# Designing a minibinder for an N-acetyltransferase

A histidine sits beside an aspartate on a strand of the target, an N-acetyltransferase. The site around it mixes acidic side chains with nonpolar isoleucine and valine, and the starting binder is a helical protein of 93 residues.

Target sequence: MTIQYLEGKHRFYVPGLAGEPDVAEVTFQREGDNIGIIDHIYVNPNYRGQGIAEHLFELAVEKLKQEGRKIIPVCSYAKVQFERKTHLQHLLVKE

Starting binder: QRLTFVEMERIANPAYGIYLYRLRRLGPDRSPEVRRAAEELEARLREAEAVMEALGADSAYALVPPEEERRFRRFVRELEARVARLEERARRQ

Backbone model:
Amino acid sequence: MTIQYLEGKHRFYVPGLAGEPDVAEVTFQREGDNIGIIDHIYVNPNYRGQGIAEHLFELAVEKLKQEGRKIIPVCSYAKVQFERKTHLQHLLVKE
Amino acid sequence: QRLTFVEMERIANPAYGIYLYRLRRLGPDRSPEVRRAAEELEARLREAEAVMEALGADSAYALVPPEEERRFRRFVRELEARVARLEERARRQ
Repeated sequence: MTIQYLEGKHRFYVPGLAGEPDVAEVTFQREGDNIGIIDHIYVNPNYRGQGIAEHLFELAVEKLKQEGRKIIPVCSYAKVQFERKTHLQHLLVKE
Repeated sequence: QRLTFVEMERIANPAYGIYLYRLRRLGPDRSPEVRRAAEELEARLREAEAVMEALGADSAYALVPPEEERRFRRFVRELEARVARLEERARRQ
């Protein structure tokens, strides 16, 4: 079964089957012109282990990067991803 | 309108993220009150994530008990007021 990733204004998500909740999402907020905040990643437990969270994270990072934004990872998954992926750390907002 | 756990998290995480960013911008190393607020918010975020991680798929879409929803809404409102006060004090310096 092919995983379909869709884009919303403040998220990327994997829709559920008809009448069912979305399977997964990453959400982000924009602050001013220069900041993006990755605040939430959820994957239905029945769909874990398929790389969905990582792909959603990558989509959110690429979108915010294309907008010229530095990134604040708020949720634990996003924090861990930036820690593991040192090549993305230049995108982080400096503290 | 009543909230499921997933819906409550969708409200909580953007709010916590924006307020945590605003607190960090104020410089928590320069103010014990700002540092305490940021630490409390980070701890609340970790607790909420742990709750969501422990829920099964069906439980995540169950309704939040009304008392828990009311406490959540009060906390977010009080957090907004606290962050606004800290920002106002910083502007006067």

Every structure and binding outcome here is a computer prediction, with nothing measured in a laboratory. Each design adds mutations to the baseline, the best binder so far.

At the start, binder helix 1 crosses that histidine, H40, and the neighboring target strands. Helix 2 meets target V74 and S76, while helix 3 reaches target P21 and Y42.

## Around the strand histidine

What does R10Y/A60I do? Binder R10 forms a salt bridge with target E25, close to the like charge of target R11, and binder A60 grazes target Y42. Predicted binding is much weaker, and no reliable pose emerges. Losing the salt bridge or crowding Y42 could be responsible.

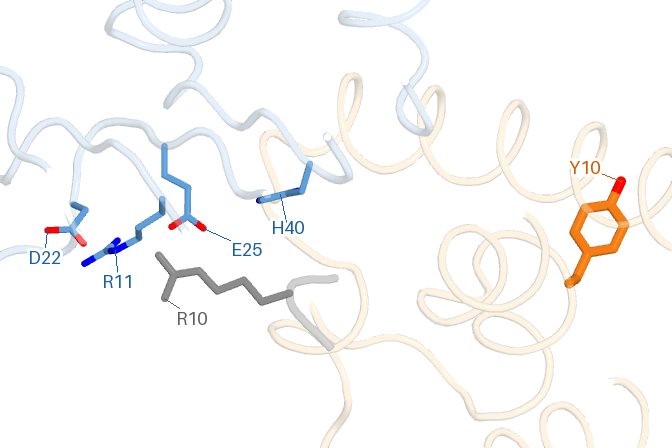
R10Y laid onto the earlier pose, with the old side chain gray, the new one orange and target R11, D22, E25 and H40 blue. These views use one predicted model apiece and draw its polar contacts as dashes; the description keeps to bonds found in a majority of the models.

How does E9H/P14R fare? In helix 1, E9 hydrogen-bonds to target H40, and P14 rests against target Q29 and D39. The design ranks higher and becomes the baseline. H9 lies against H40, as binder R10 now does, and R14 contacts Q29. A more positive helix may suit these acidic strands, and removing proline may steady it, though neither mutation is tested alone.

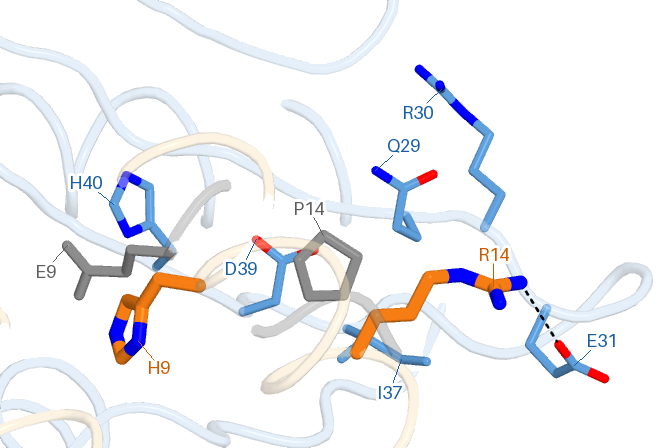
E9H/P14R with target Q29, R30, E31, I37, D39 and H40.

## The valine loop and its neighbors

What follows from R46Q/E49S in helix 2? R46 hydrogen-bonds to the target's V74 backbone and S76, near positively charged K79, while E49 bonds to both the backbone and side chain of S76. The pair is expected to hurt and is dropped. Q46 has no lasting contact and S49 only brushes S76, so the shorter side chains probably cannot maintain this network.

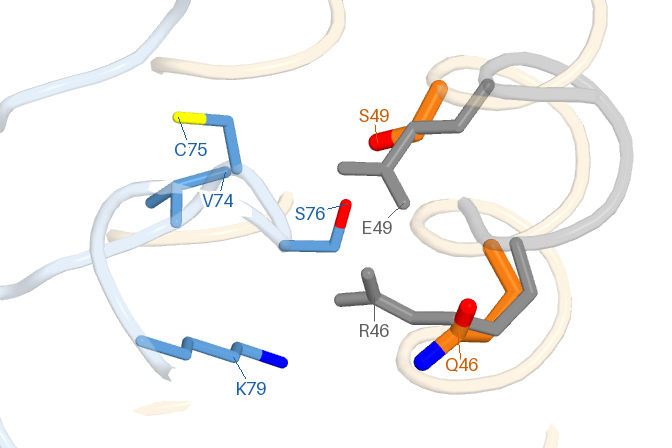
R46Q/E49S with target V74, C75, S76 and K79.

What about two aromatic residues, R46W/A60F? They replace the binder arginine bonded to target V74 and S76 and the helix 3 alanine beside target Y42. The predicted effect is strongly negative. The binder cannot be placed with confidence, so crowding by either ring is only a possible explanation.

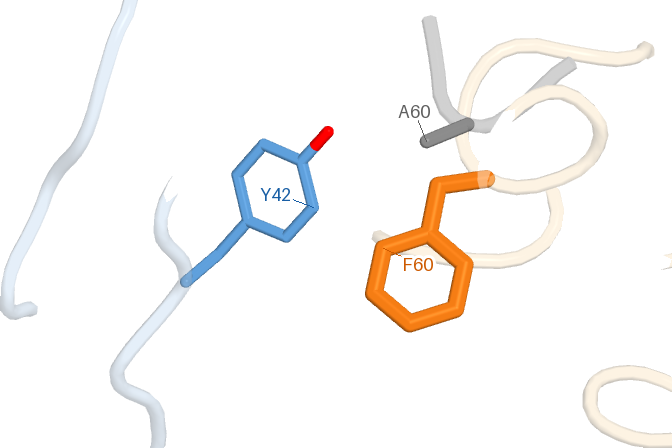
A60F with target Y42.

How does N13E alone compare? Binder N13, in helix 1, hydrogen-bonds to the backbone of target D39. The mutation is expected to reduce affinity. E13 trades that bond for a hydrogen bond and packing with target H40. Placing a negative charge near D39 plausibly costs more than the new contact returns.

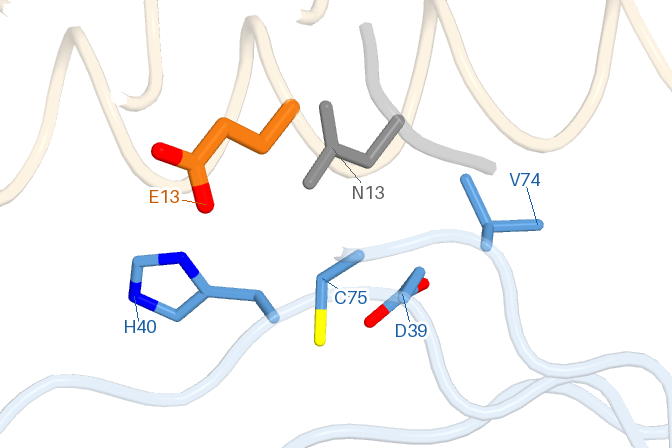
N13E with target D39, H40, V74 and C75.

What happens with E49I/G56Y? Binder E49 contacts target C75 and bonds to S76, whereas G56, in a binder loop, has no steady partner. This design ranks lower. I49 meets target V74, and Y56 bonds to target H40 and leans on Y42. The pose shifts, adding contacts elsewhere but separating binder M52 from Y42. These gains apparently fail to repay the loss of that packing and E49's hydrogen bonds.

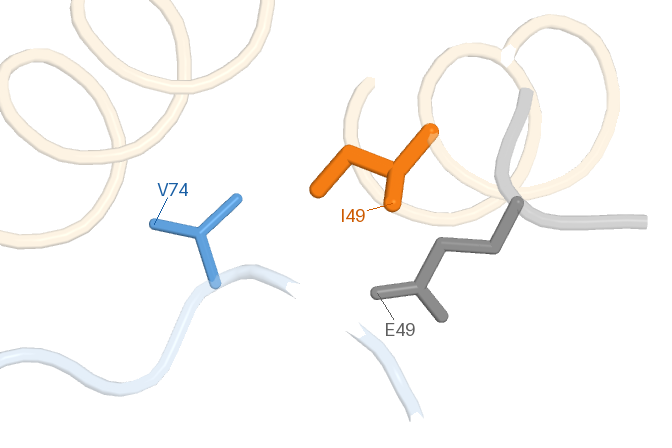
E49I with target V74, the old binder laid onto the new pose.

## Along helix 1

Where does I18Y rank? Binder I18 makes only glancing contact with target I37. Predicted binding is stronger, and Y18 joins the baseline. The tyrosine lightly touches target Q29 and E31, while binder R14 gains hydrogen bonds with target Q29 and the F28 backbone. The benefit may come from better seating of the helix, since the ring itself makes little contact.

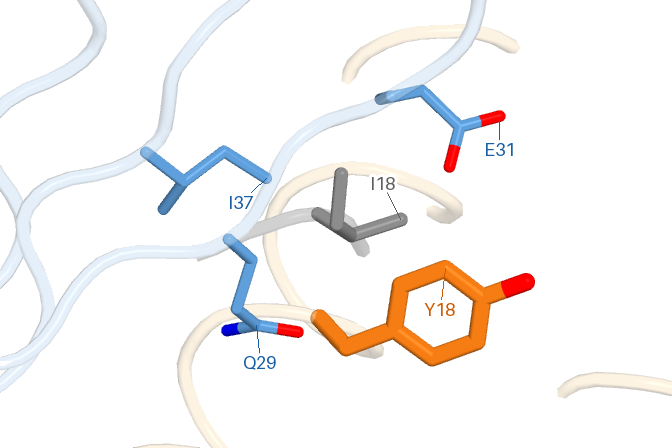
I18Y with target Q29, E31 and I37.

What is the effect of R14K/E49H? Binder R14 now has a salt bridge to target D39 besides its bonds to F28 and Q29, and binder E49 still holds target S76. The pair is expected to hurt greatly, and it yields no dependable pose. Lysine keeps the charge but lacks arginine's broad hydrogen-bonding group, and histidine is a poor mimic of glutamate. Either difference could matter.

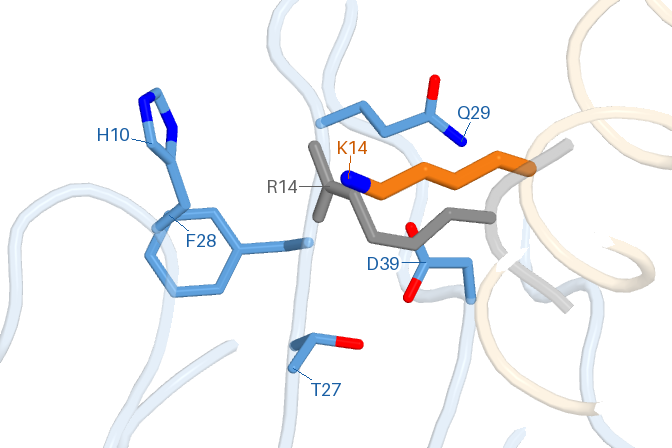
R14K with target H10, T27, F28, Q29 and D39.

What does R24M/F75E change? Binder R24 sits near target K79, another positive charge, while F75 in helix 4 has no regular target contact. Predicted binding is much stronger, and both mutations are carried forward. M24 settles against target I72, binder Y18 packs against target E31, and E75 stays out of contact. Exchanging repulsion for nonpolar packing is a likely reason, although a contribution from F75E cannot be excluded.

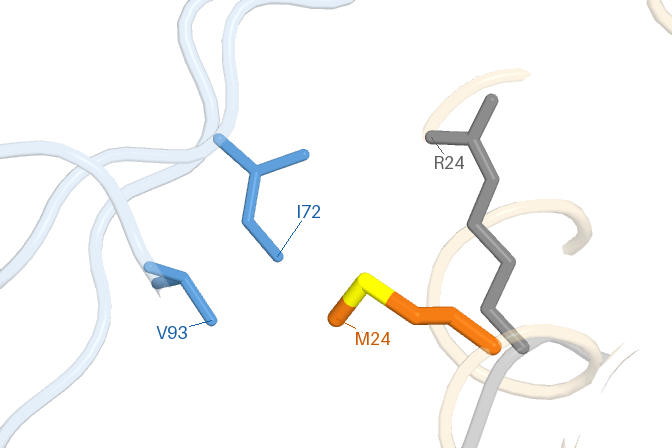
R24M with target I72 and V93.

Does F5Y make a difference? F5 lies early in helix 1, without a stable target contact. The predicted effect is negative, so phenylalanine stays. Y5 finds no partner either, and binder N13 loses its packing against target H40. The contacts offer no direct explanation.

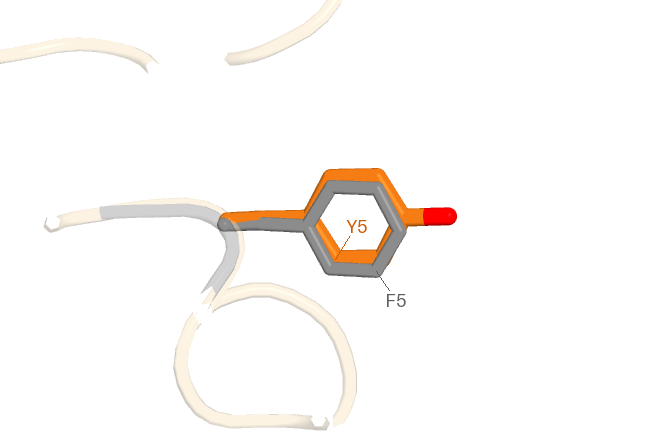
F5Y, with no target residue close enough to draw.

How does R10Y/Y18H perform? Binder R10 pairs with target E25 and lies against T27 and H40, while binder Y18 rests on target E31. The design ranks lower. Y10 keeps the packing without the salt bridge, and H18 hydrogen-bonds to E31. Binder N13 and Y61 also lose packing against target H40 and N44, respectively. The missing charge is a plausible cause, but Y18H may share the cost.

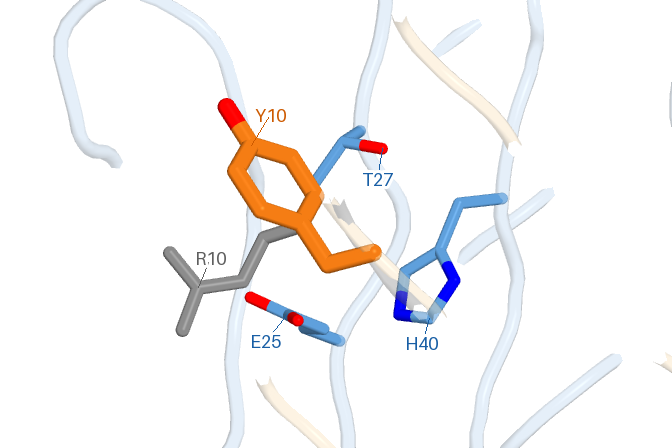
R10Y with target E25, T27 and H40.

What comes of N13G/R46E? Binder N13 bonds to the target's D39 backbone and touches H40; binder R46 bonds to target V74 and S76 near K79. Predicted binding is essentially unchanged, and the baseline is kept. G13 skims target Q29 and D39, and E46 has no steady contact. Elsewhere, binder H9 gains a bond to H40 and binder A60 packs against target Y42. The lost bonds may be dispensable, or offset by these gains and relief of repulsion with K79.

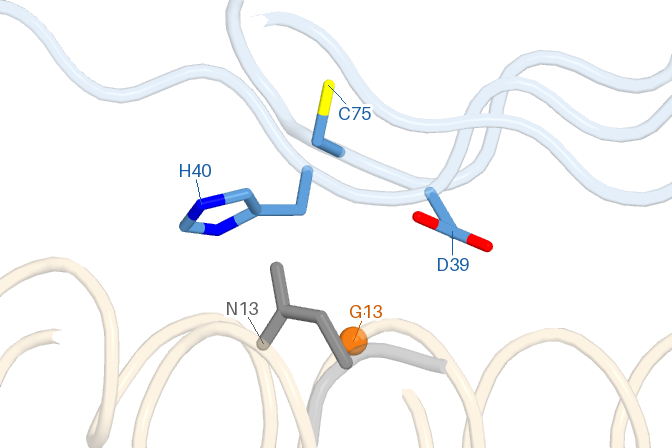
N13G with target D39, H40 and C75.

And R10L on its own? It replaces the binder arginine that spans target T27 and H40 and pairs with E25. The mutation is expected to reduce affinity sharply, and no trustworthy pose remains. This isolates position 10 as important. Like tyrosine, leucine cannot form the salt bridge, which suggests that a long, positive side chain suits this spot.

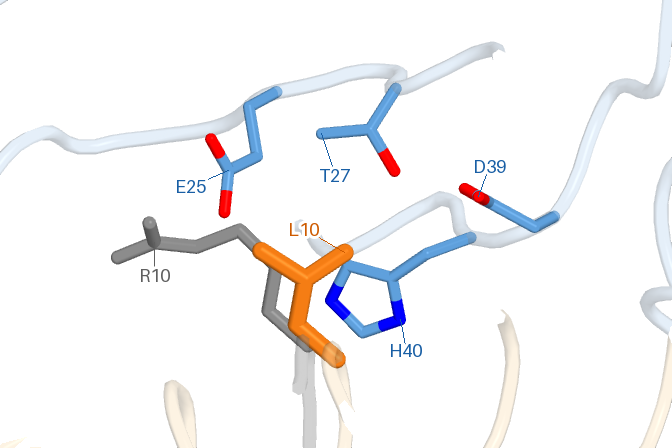
R10L with target E25, T27, D39 and H40.

## The isoleucine patch and the outer loops

What does Y21K/Y61M bring? Y21 in helix 1 covers target E31, I35, I37 and I72. Y61 in helix 3 contacts target P21, Y42 and N44 and bonds to the D22 backbone. The design ranks far lower. K21 gains a salt bridge to E31 but loses I35, M61 retains only P21, and binder Y18 leaves E31. A new charge pair seems a poor trade for broad aromatic packing.

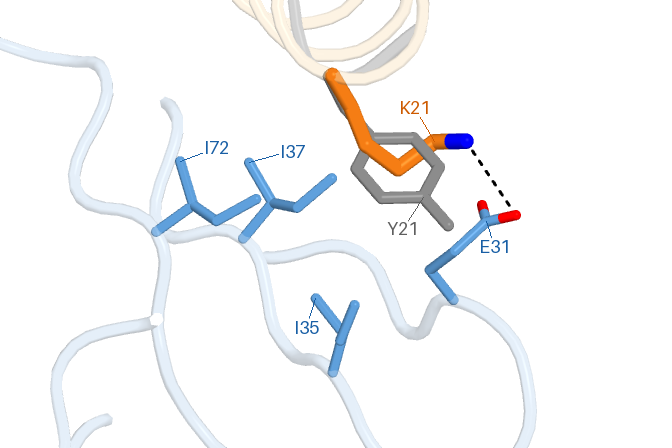
Y21K with target E31, I35, I37 and I72.

How about Y21N/Y61V? The same binder tyrosines, on the target's isoleucines and beside its P21 and Y42, give way to smaller residues. Predicted binding is much weaker, with no convincing placement of the binder. Asparagine and valine probably cannot cover these surfaces, though neither design separates the two positions.

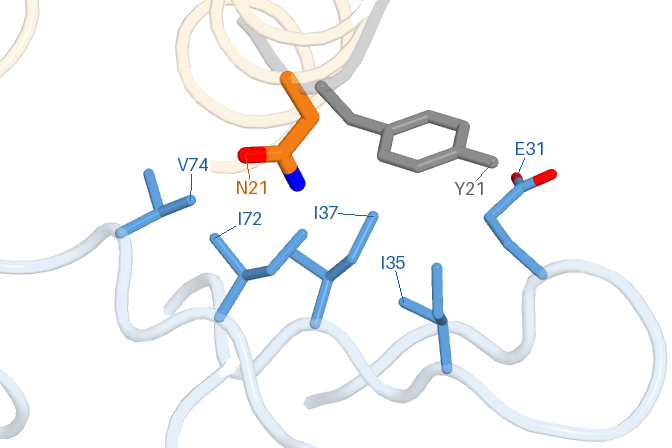
Y21N laid onto the earlier pose, with target E31, I35, I37, I72 and V74.

What results from G17V/E53Y? G17 in helix 1 lies just within reach of target Q29, I37 and V74, and E53 in helix 2 forms a salt bridge with target R48. The predicted effect is negative. V17 presses on target D39 and V74, while Y53 packs against R48 and bonds to it through its own backbone. Helix 3 gains contacts, but binder N13 and M24 lose their packing on target H40 and I72. Valine may displace helix 1, or the lost salt bridge may be the cost.

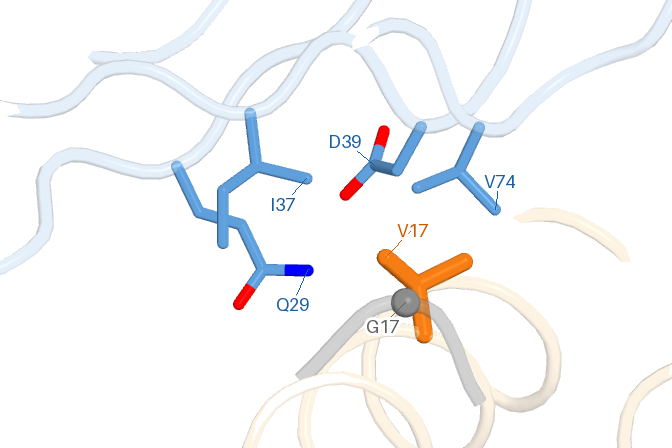
G17V with target Q29, I37, D39 and V74.

## The whole interface

The best design carries E9H/P14R/I18Y/R24M/F75E. It ranks far higher than the start, and its interface is predicted with confidence.

Final binder: QRLTFVEMHRIANRAYGYYLYRLMRLGPDRSPEVRRAAEELEARLREAEAVMEALGADSAYALVPPEEERRFRREVRELEARVARLEERARRQ

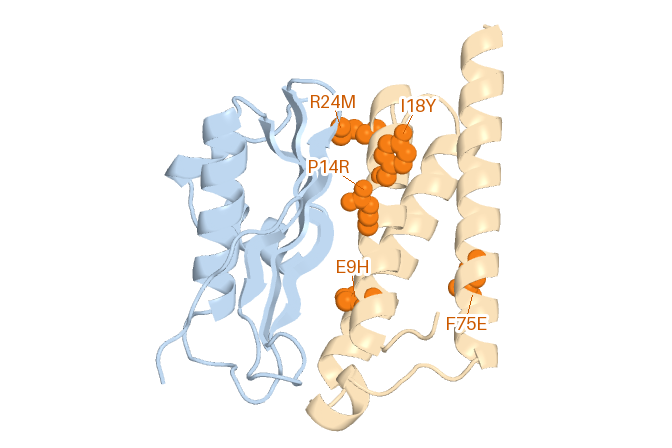
The final complex, with the target pale blue, the binder pale orange and side chains that differ from the start as orange spheres.

Along the target's acidic strands, the predictions favor a binder with arginine at position 10 to pair with E25, and tyrosine at 18 beside E31. Single mutations support both choices. Binder H9 and R14, facing target H40 and Q29, are favored as a pair.

The other preferences also rest on paired mutations, so they are less certain. Target I35, I37 and I72 appear to want broad, uncharged packing from binder Y21 and M24, the latter tested only with F75E. Binder Y61 supplies a ring against target P21 and Y42, and glutamates at binder positions 49 and 53 suit target S76 and R48.

The predictions argue against an acid at binder position 13, replacing R10 with an uncharged residue, and giving up the tyrosines at 21 and 61. More tentatively, they disfavor positive charge at 24 and added bulk at 17 or 60. Here, new contacts often fail to make up for established salt bridges, hydrogen bonds and aromatic packing.